The starting design was a 120-residue nanobody modelled against the large ribosomal subunit protein eL30 of Methanosarcina acetivorans.

Target: MMKMKINVDKSLIKAVKTGKVIVGANRTIDAAANGSAKMVVLASNCPEDIKKKIQATDIPVLEYEGTSVELGPVCGKPFTIAAMAILDVGESDILAATA

Starting nanobody: QVQLVESGGGLVQAGGSLRLSCAASGSISGIESRGWYRQAPGKQRELVAAIINGGRIRYGDFVKGRFTISRGNAKNTVYLQMNSLSVEDTAVYYCAANIRVSPTDIDVYWGQGTQVTVSS

Here is the predicted structure of the unmutated complex.
């Protein structure tokens, strides 16, 4: 039996520092649609229309428990993030948190 | 604590079918999602299929309608029906269960894996 413990905030920080990420709703939708994203992260207050467009793709989605105000600083940004795409997880284990 | 046991793997000819099973035991009431991942030699583990509390289902893009995830009546078992198999589907298939233990912490439990080998 294998068990993995994932802290979402730390794993997102690792993906930002060691991988490749894109932020913003339209950029995230594009990355999910064209297959460049490995996964998408949605803030808890992500607008419904954006959420529906991303969920219409087959991309793995992590629904972040915090709001866009919390997700921005976690990713080291001084602005809010409602949606973001991870193109390369780098050294992060964040992909296992999707389902 | 959750324990996962996979079964149903084996050798199959291209075009054939297999059904994988994953039985869960232990504290299963807290499971938020269950799914199947696969890993071929030299490749990263990738999502095959997942079923989330509330019934939403997701598939990896390579599945293209060939595989179906389902839940058993007792809800302690999930299945992966794999049809139209090709050599590219050869991999170890892992069952996984995610338990959210706090707003920021997720425990992921893995089974030991079951080998699927597709011959031409």
């Amino acid at each position: 039996m294998m068990k993995m413990k994932i802290n979402v905030d730390k794993s997102l920080i690792k993906a930002v520092k060691t991988g490749k990420v894109i932020v913003g709703a339209n950029r995230t939708i594009d990355a999910a649609a064209n297959g460049s994203a490995k996964m998408v992260v949605l803030a808890s207050n992500c607008p419904e229309d954006i959420k529906k467009k991303i969920q219409a793709t087959d991309i793995p989605v992590l629904e972040y428990e915090g709001t866009s105000v919390e997700l921005g600083p976690v990713c080291g940004k001084p602005f809010t993030i409602a949606a973001m795409a991870i193109l390369d997880v780098g050294e992060s284990d964040i992909l296992a948190a999707t389902a | 604590q959750v324990q996962l046991v996979e079964s149903g793997g084996g050798l199959v000819q291209a075009g054939g079918s297999l059904r994988l099973s994953c039985a869960a035991s232990g504290s299963i009431s807290g499971i938020e999602s269950r799914g199947w991942y696969r890993q071929a030699p030299g490749k990263q583990r990738e999502l095959v299929a997942a079923i989330i509390n509330g019934g939403r289902i997701r598939y990896g893009d390579f599945v293209k309608g060939r595989f179906t995830i389902s839940r058993g009546n007792a809800k302690n078992t999930v299945y992966l029906q794999m049809n139209s198999l090709s050599v590219e589907d050869t991999a170890v298939y892992y069952c996984a269960a995610n338990i959210r233990v706090s707003p920021t912490d997720i425990d992921v439990y893995w089974g030991q894996g079951t080998q699927v080998t597709v011959s031409s």

All structures and effects on binding here were computed, not measured. Numbering is sequential along each chain, with no antibody scheme.

The nanobody's CDR3 lay along the target's N-terminal strand: Thr104, Ile106, Val108 and framework Trp110 paired backbones with target Val8, Ile6, Met4 and Met2. Binder Asp107 formed salt bridges with target Lys3 and Lys5, as did binder Arg100 with target Glu65. CDR2 and the nearby framework met the target around Pro60 and its C-terminal Ala99. Each design was built on the best so far, called the parent.

## Design 1

For arginine 56 to tryptophan with aspartate 105 to serine, the predicted binding verdict was unfavorable. Arg56 in CDR2 had grazed target Gln55, and Asp105 in CDR3 had hydrogen-bonded to target Asn7. The variant could not be placed reliably, leaving the cause open.

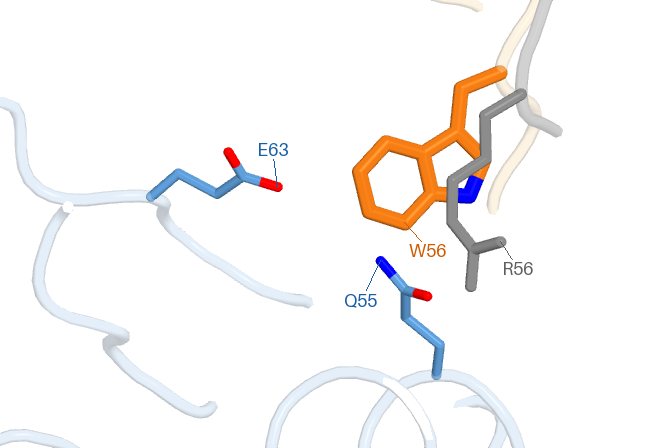
Arginine 56 to tryptophan near target Gln55 and Glu63, with the old side chain gray, the new one orange and target residues blue. The close-ups each come from a single predicted structure, whose polar contacts are dashed; the text counts only contacts that most of the models share.

## Design 2

Arginine 56 to glutamine and valine 108 to tyrosine: predicted binding deteriorated versus the parent. Val108 had rested against target Ile6 within the paired strand. A large ring may fit poorly there, though the new pose was uncertain.

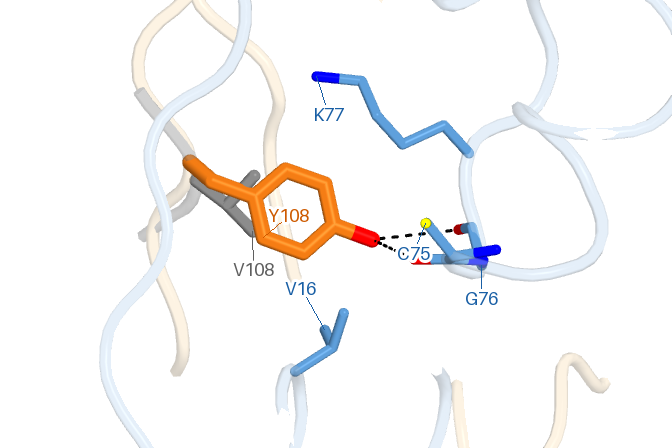
Valine 108 to tyrosine with target Val16, Cys75 and Lys77, the parent overlaid on the new pose.

## Design 3

The variant with threonine 104 to leucine, isoleucine 106 to tyrosine and tyrosine 109 to glutamine was predicted to bind less tightly. Ile106 had packed against target Val8 and Ala97, and Tyr109 against target Met1 and Lys3. With this CDR3 stretch reshaped, no dependable pose emerged.

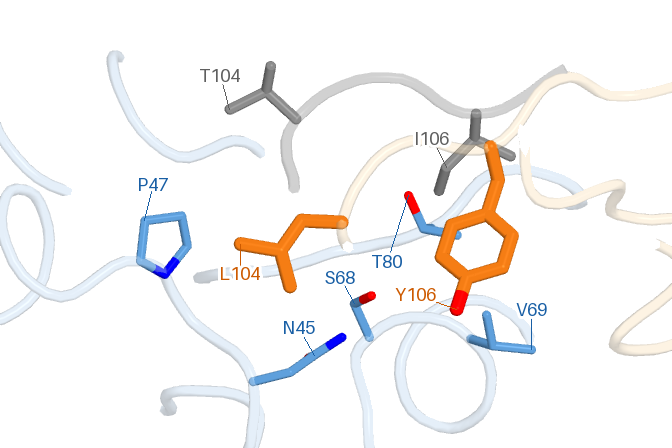
Isoleucine 106 to tyrosine and threonine 104 to leucine with target Asn45, Pro47 and Val69, the parent overlaid on the new pose.

## Design 4

For asparagine 98 to serine with threonine 104 to serine, the computed verdict was unfavorable. Asn98 in CDR3 had hydrogen-bonded to the backbone of target Ala96. Both substitutions trimmed side chains, but the placement was too doubtful to show what that cost.

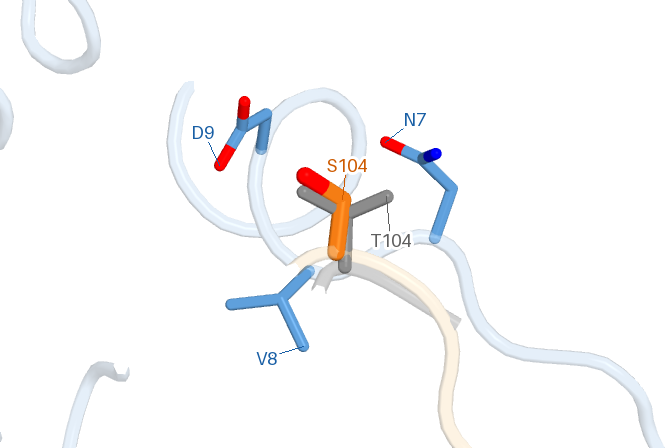
Threonine 104 to serine beside target Asn7, Val8 and Asp9.

## Design 5

Isoleucine 52 to serine and valine 101 to threonine: predicted binding improved slightly, and both were carried forward. Position 52 in CDR2 gave up its packing against target Ala99, while position 101 had no stable contact before or after. These contacts did not explain the gain.

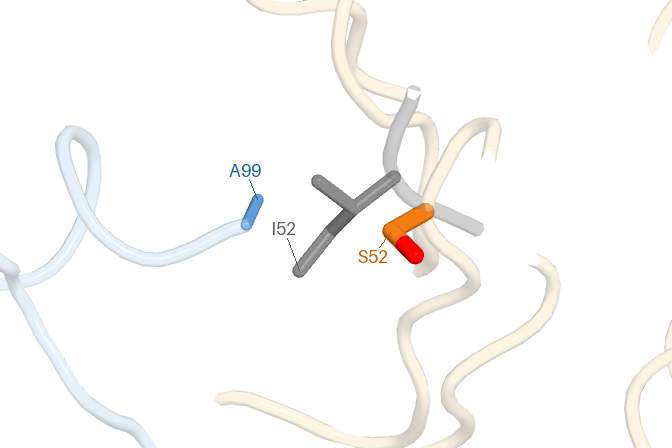
Isoleucine 52 to serine near target Ala99.

## Design 6

The variant with alanine 50 to valine, threonine 104 to phenylalanine and aspartate 107 to glutamine was expected to bind less tightly. Its pose was unresolved. Neutral glutamine cannot keep salt bridges to target Lys3 and Lys5, one plausible cost, and Val50 may have crowded target Ala99.

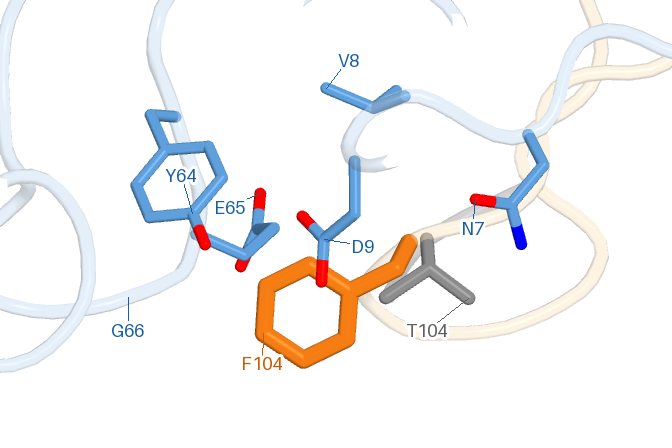
Threonine 104 to phenylalanine among target Asn7, Val8, Tyr64 and Glu65.

## Design 7

Looking at threonine 104 to valine with aspartate 105 to threonine, the predicted verdict was unfavorable. The original pair had hydrogen-bonded to target Val8 and Asn7. Valine could in principle keep the backbone bond to Val8, but there was no trustworthy pose to check.

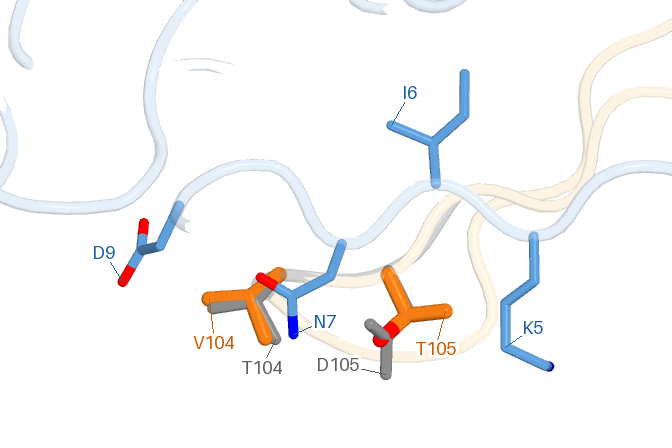
Threonine 104 to valine and aspartate 105 to threonine beside target Lys5, Asn7 and Asp9.

## Design 8

Arginine 58 to leucine, tyrosine 59 to arginine and proline 103 to histidine: predicted binding held steady, and the parent stayed. Leu58 kept contact with target Pro60 and exchanged Val61 for Ala99, Arg59 still only brushed target Asp58, and His103 settled against target Glu65. Binder Ser33 and Ala50 lost their contacts with Ala99, so gains and losses may have cancelled.

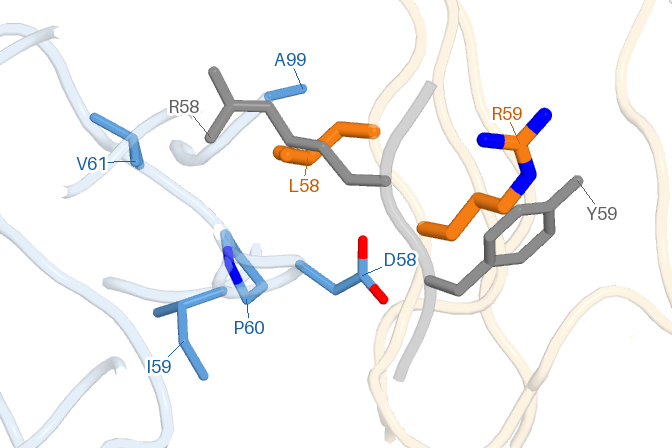
Arginine 58 to leucine and tyrosine 59 to arginine near target Asp58, Pro60 and Ala99.

## Design 9

The variant with arginine 56 to asparagine, tyrosine 59 to lysine and isoleucine 106 to glutamate was predicted to bind less tightly. It had no reliable placement. Glutamate probably suited the nonpolar target Val8 and Ala97 poorly, and the shorter Asn56 may have missed arginine's bond to the target Gln55 backbone.

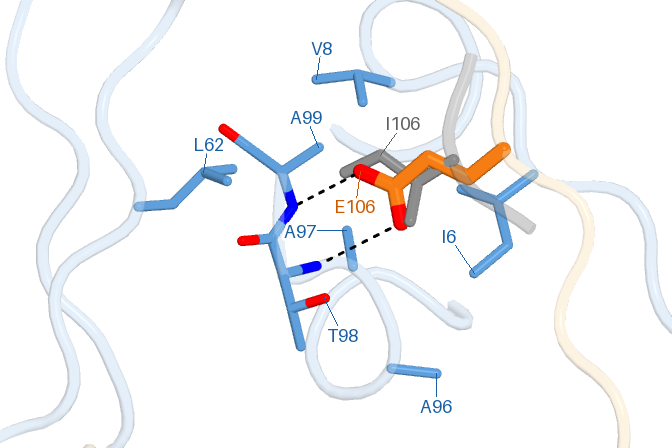
Isoleucine 106 to glutamate among target Ile6, Val8, Leu62 and Ala97.

## Design 10

For arginine 58 to phenylalanine with asparagine 98 to tryptophan, the computed verdict was strongly unfavorable. Asn98 had bonded to the backbone of target Ala96 and Ala97 and touched Ala99. Tryptophan may be too large for that spot, although the uncertain pose could not confirm it.

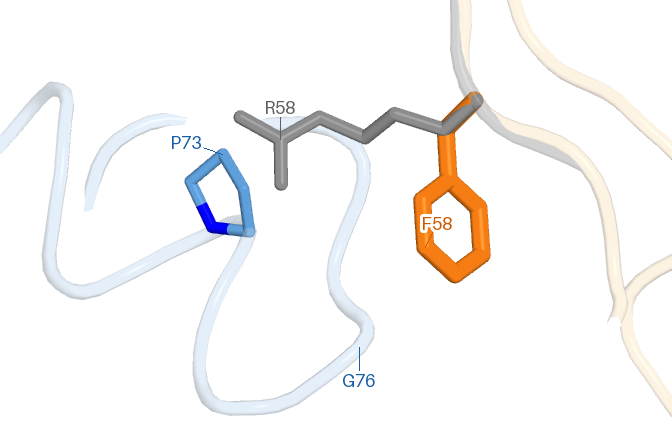
Arginine 58 to phenylalanine with target Pro73 and Gly76, the parent overlaid on the new pose.

## Design 11

Asparagine 98 to threonine and aspartate 105 to isoleucine: predicted binding improved, making this the parent. Thr98 lost asparagine's hydrogen bonds but stayed against target Ala99. Ile105 traded a hydrogen bond for packing against target Lys5 and Asn7, and binder Arg56 gained a bond to the target Ile59 backbone. Both new residues are beta-branched and favor strands, which may have steadied CDR3.

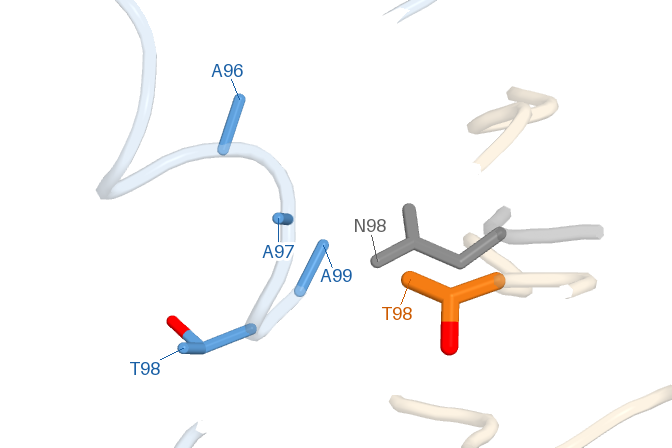
Asparagine 98 to threonine beside target Ala96 through Ala99.

## Design 12

The variant with glycine 30 to serine, serine 33 to arginine and isoleucine 57 to proline was predicted to bind far less tightly. In CDR1, Gly30 had made no lasting contact and Ser33 had bonded to the target Ala99 backbone, while Ile57 in CDR2 had skimmed target Asp58. Without a credible pose, the loss could not be assigned.

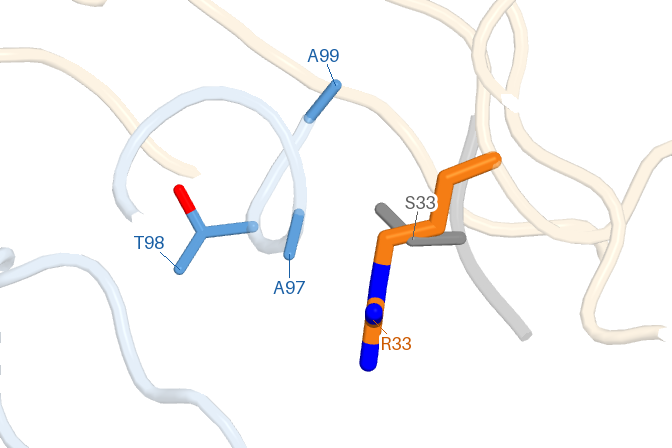
Serine 33 to arginine near target Ala97, Thr98 and Ala99.

## Design 13

Looking at arginine 58 to isoleucine, arginine 100 to asparagine and valine 108 to phenylalanine, the predicted verdict was strongly unfavorable. The substitutions removed the side chains that bonded to target Thr98 and paired with target Glu65, and added bulk opposite target Met4. Any could have mattered, and the pose was unsettled.

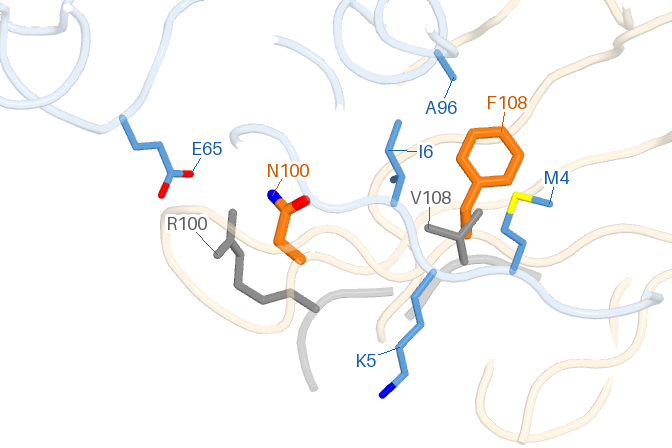
Valine 108 to phenylalanine and arginine 100 to asparagine with target Met4, Ile6 and Glu65, the parent overlaid on the new pose.

## Design 14

Arginine 34 to methionine, isoleucine 57 to proline and arginine 58 to serine: predicted binding improved greatly, and all three were carried forward. Position 34 in CDR1 gained a backbone hydrogen bond with target Ala99. Pro57 still only skimmed target Asp58, and Ser58 kept just the contact with target Pro60.

In the framework, Tyr37 gained bonds to the backbone of target Leu95 and Ala96, and Leu47 met target Pro60. A smaller residue at 58 and a stiffer CDR2 may have let this face seat better, but no substitution was tested alone.

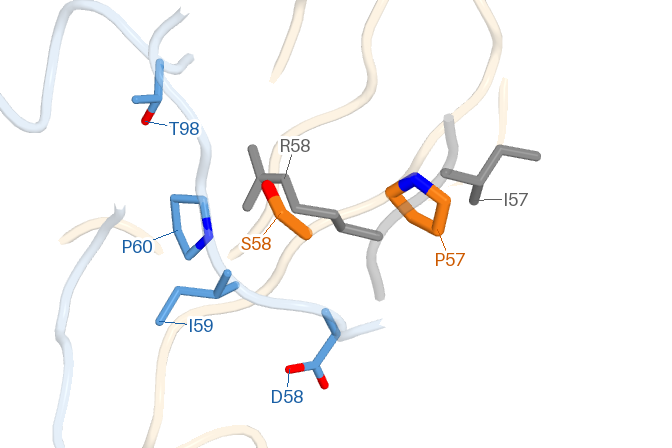
Arginine 58 to serine and isoleucine 57 to proline near target Asp58, Pro60 and Thr98.

## Design 15

The variant with proline 57 to arginine and arginine 100 to asparagine was expected to bind less tightly. Arg100 had bonded to the target Glu63 backbone and formed a salt bridge with Glu65, which the short, neutral Asn100 hardly reached. That was the likelier cost, since contact at 57 remained marginal, though losing proline's rigidity may have contributed.

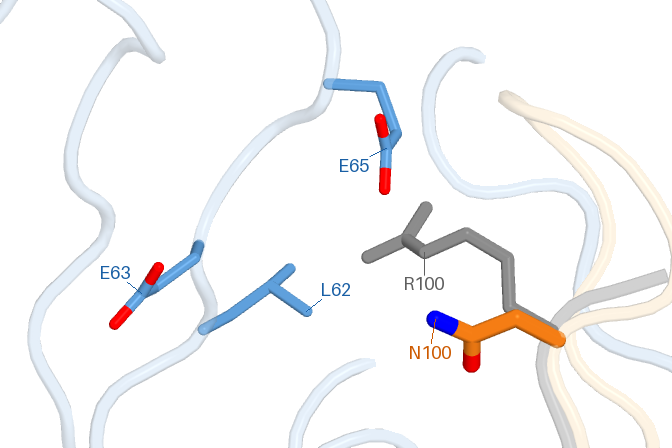
Arginine 100 to asparagine beside target Leu62, Glu63 and Glu65.

## Design 16

For arginine 56 to glutamine with threonine 104 to asparagine, the computed verdict was unfavorable. Arg56, with its several donors, had bonded to the backbone of target Gln55, Thr57 and Ile59, whereas glutamine held only Gln55. Asn104 kept its backbone pairing and added bonds to target Asn7 and Asp9, suggesting that the loss lay at 56.

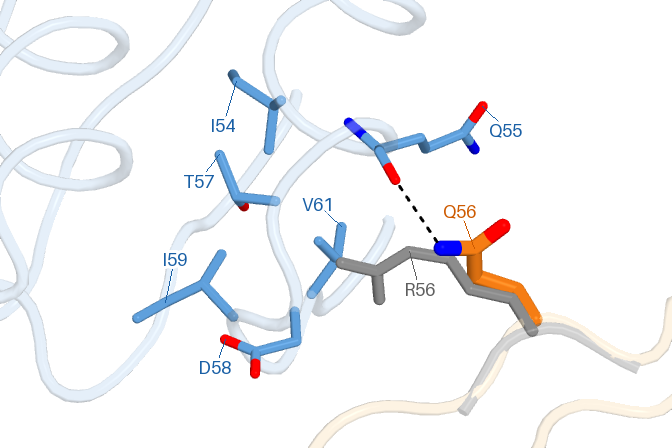
Arginine 56 to glutamine among target Gln55, Thr57 and Ile59.

## Design 17

Serine 33 to arginine and methionine 34 to arginine: predicted binding held steady, and the parent stayed. Arg33 replaced hydrogen bonds to target Thr98 and Ala99 with packing, and reached the target Val61 backbone. Arg34 kept the backbone bond to Ala99, so methionine was apparently not essential to the earlier gain.

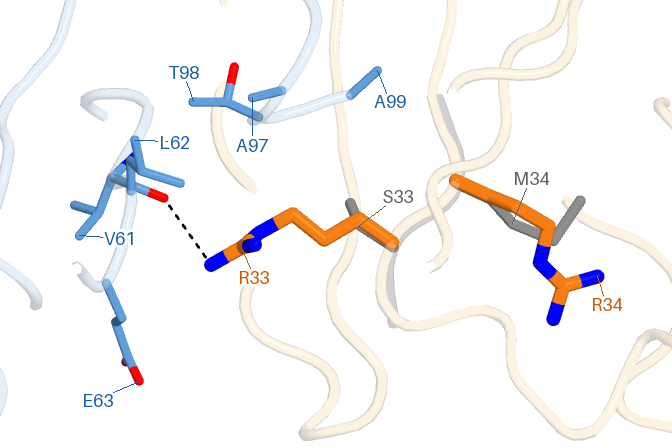
Serine 33 to arginine and methionine 34 to arginine near target Val61, Thr98 and Ala99.

## What the predictions favor

Design 14 was the best overall, with a confidently modelled interface and far better predicted binding than the start. It carried Met34, Ser52, Pro57, Ser58, Thr98, Thr101 and Ile105.

Final nanobody: QVQLVESGGGLVQAGGSLRLSCAASGSISGIESMGWYRQAPGKQRELVAAISNGGRPSYGDFVKGRFTISRGNAKNTVYLQMNSLSVEDTAVYYCAATIRTSPTIIDVYWGQGTQVTVSS

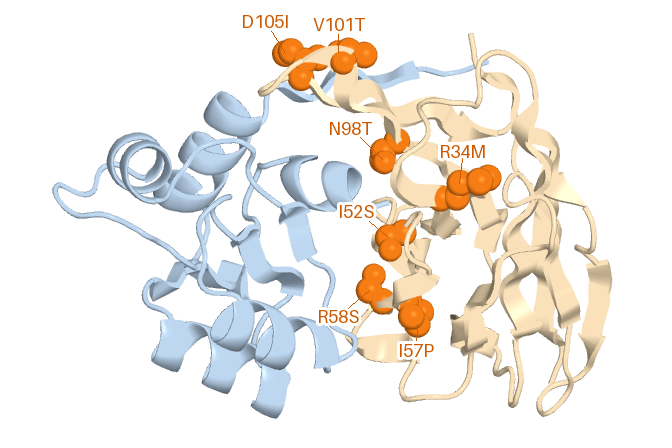
The final complex, with the target pale blue, the binder pale orange and side chains that differ from the start as orange spheres.

The predictions favor a binder that pairs residues 104 to 110 with the target's N-terminal strand, with branched aliphatic side chains at 105, 106 and 108 and an acid at 107 facing the target's lysines. They favor arginine at 100 for target Glu65, and at 56 for the backbone around target Thr57. Compact residues at binder 58 and 98, together with Tyr37, Leu47 and the backbone at 34, suit target Pro60 and the C-terminal end.

Because substitutions always came in groups, the cautions are inferences. The predictions argue against aromatic bulk at binder 98, 106 or 108, charge at 106, neutralizing Asp107, and replacing Arg56, Arg100 or Thr104.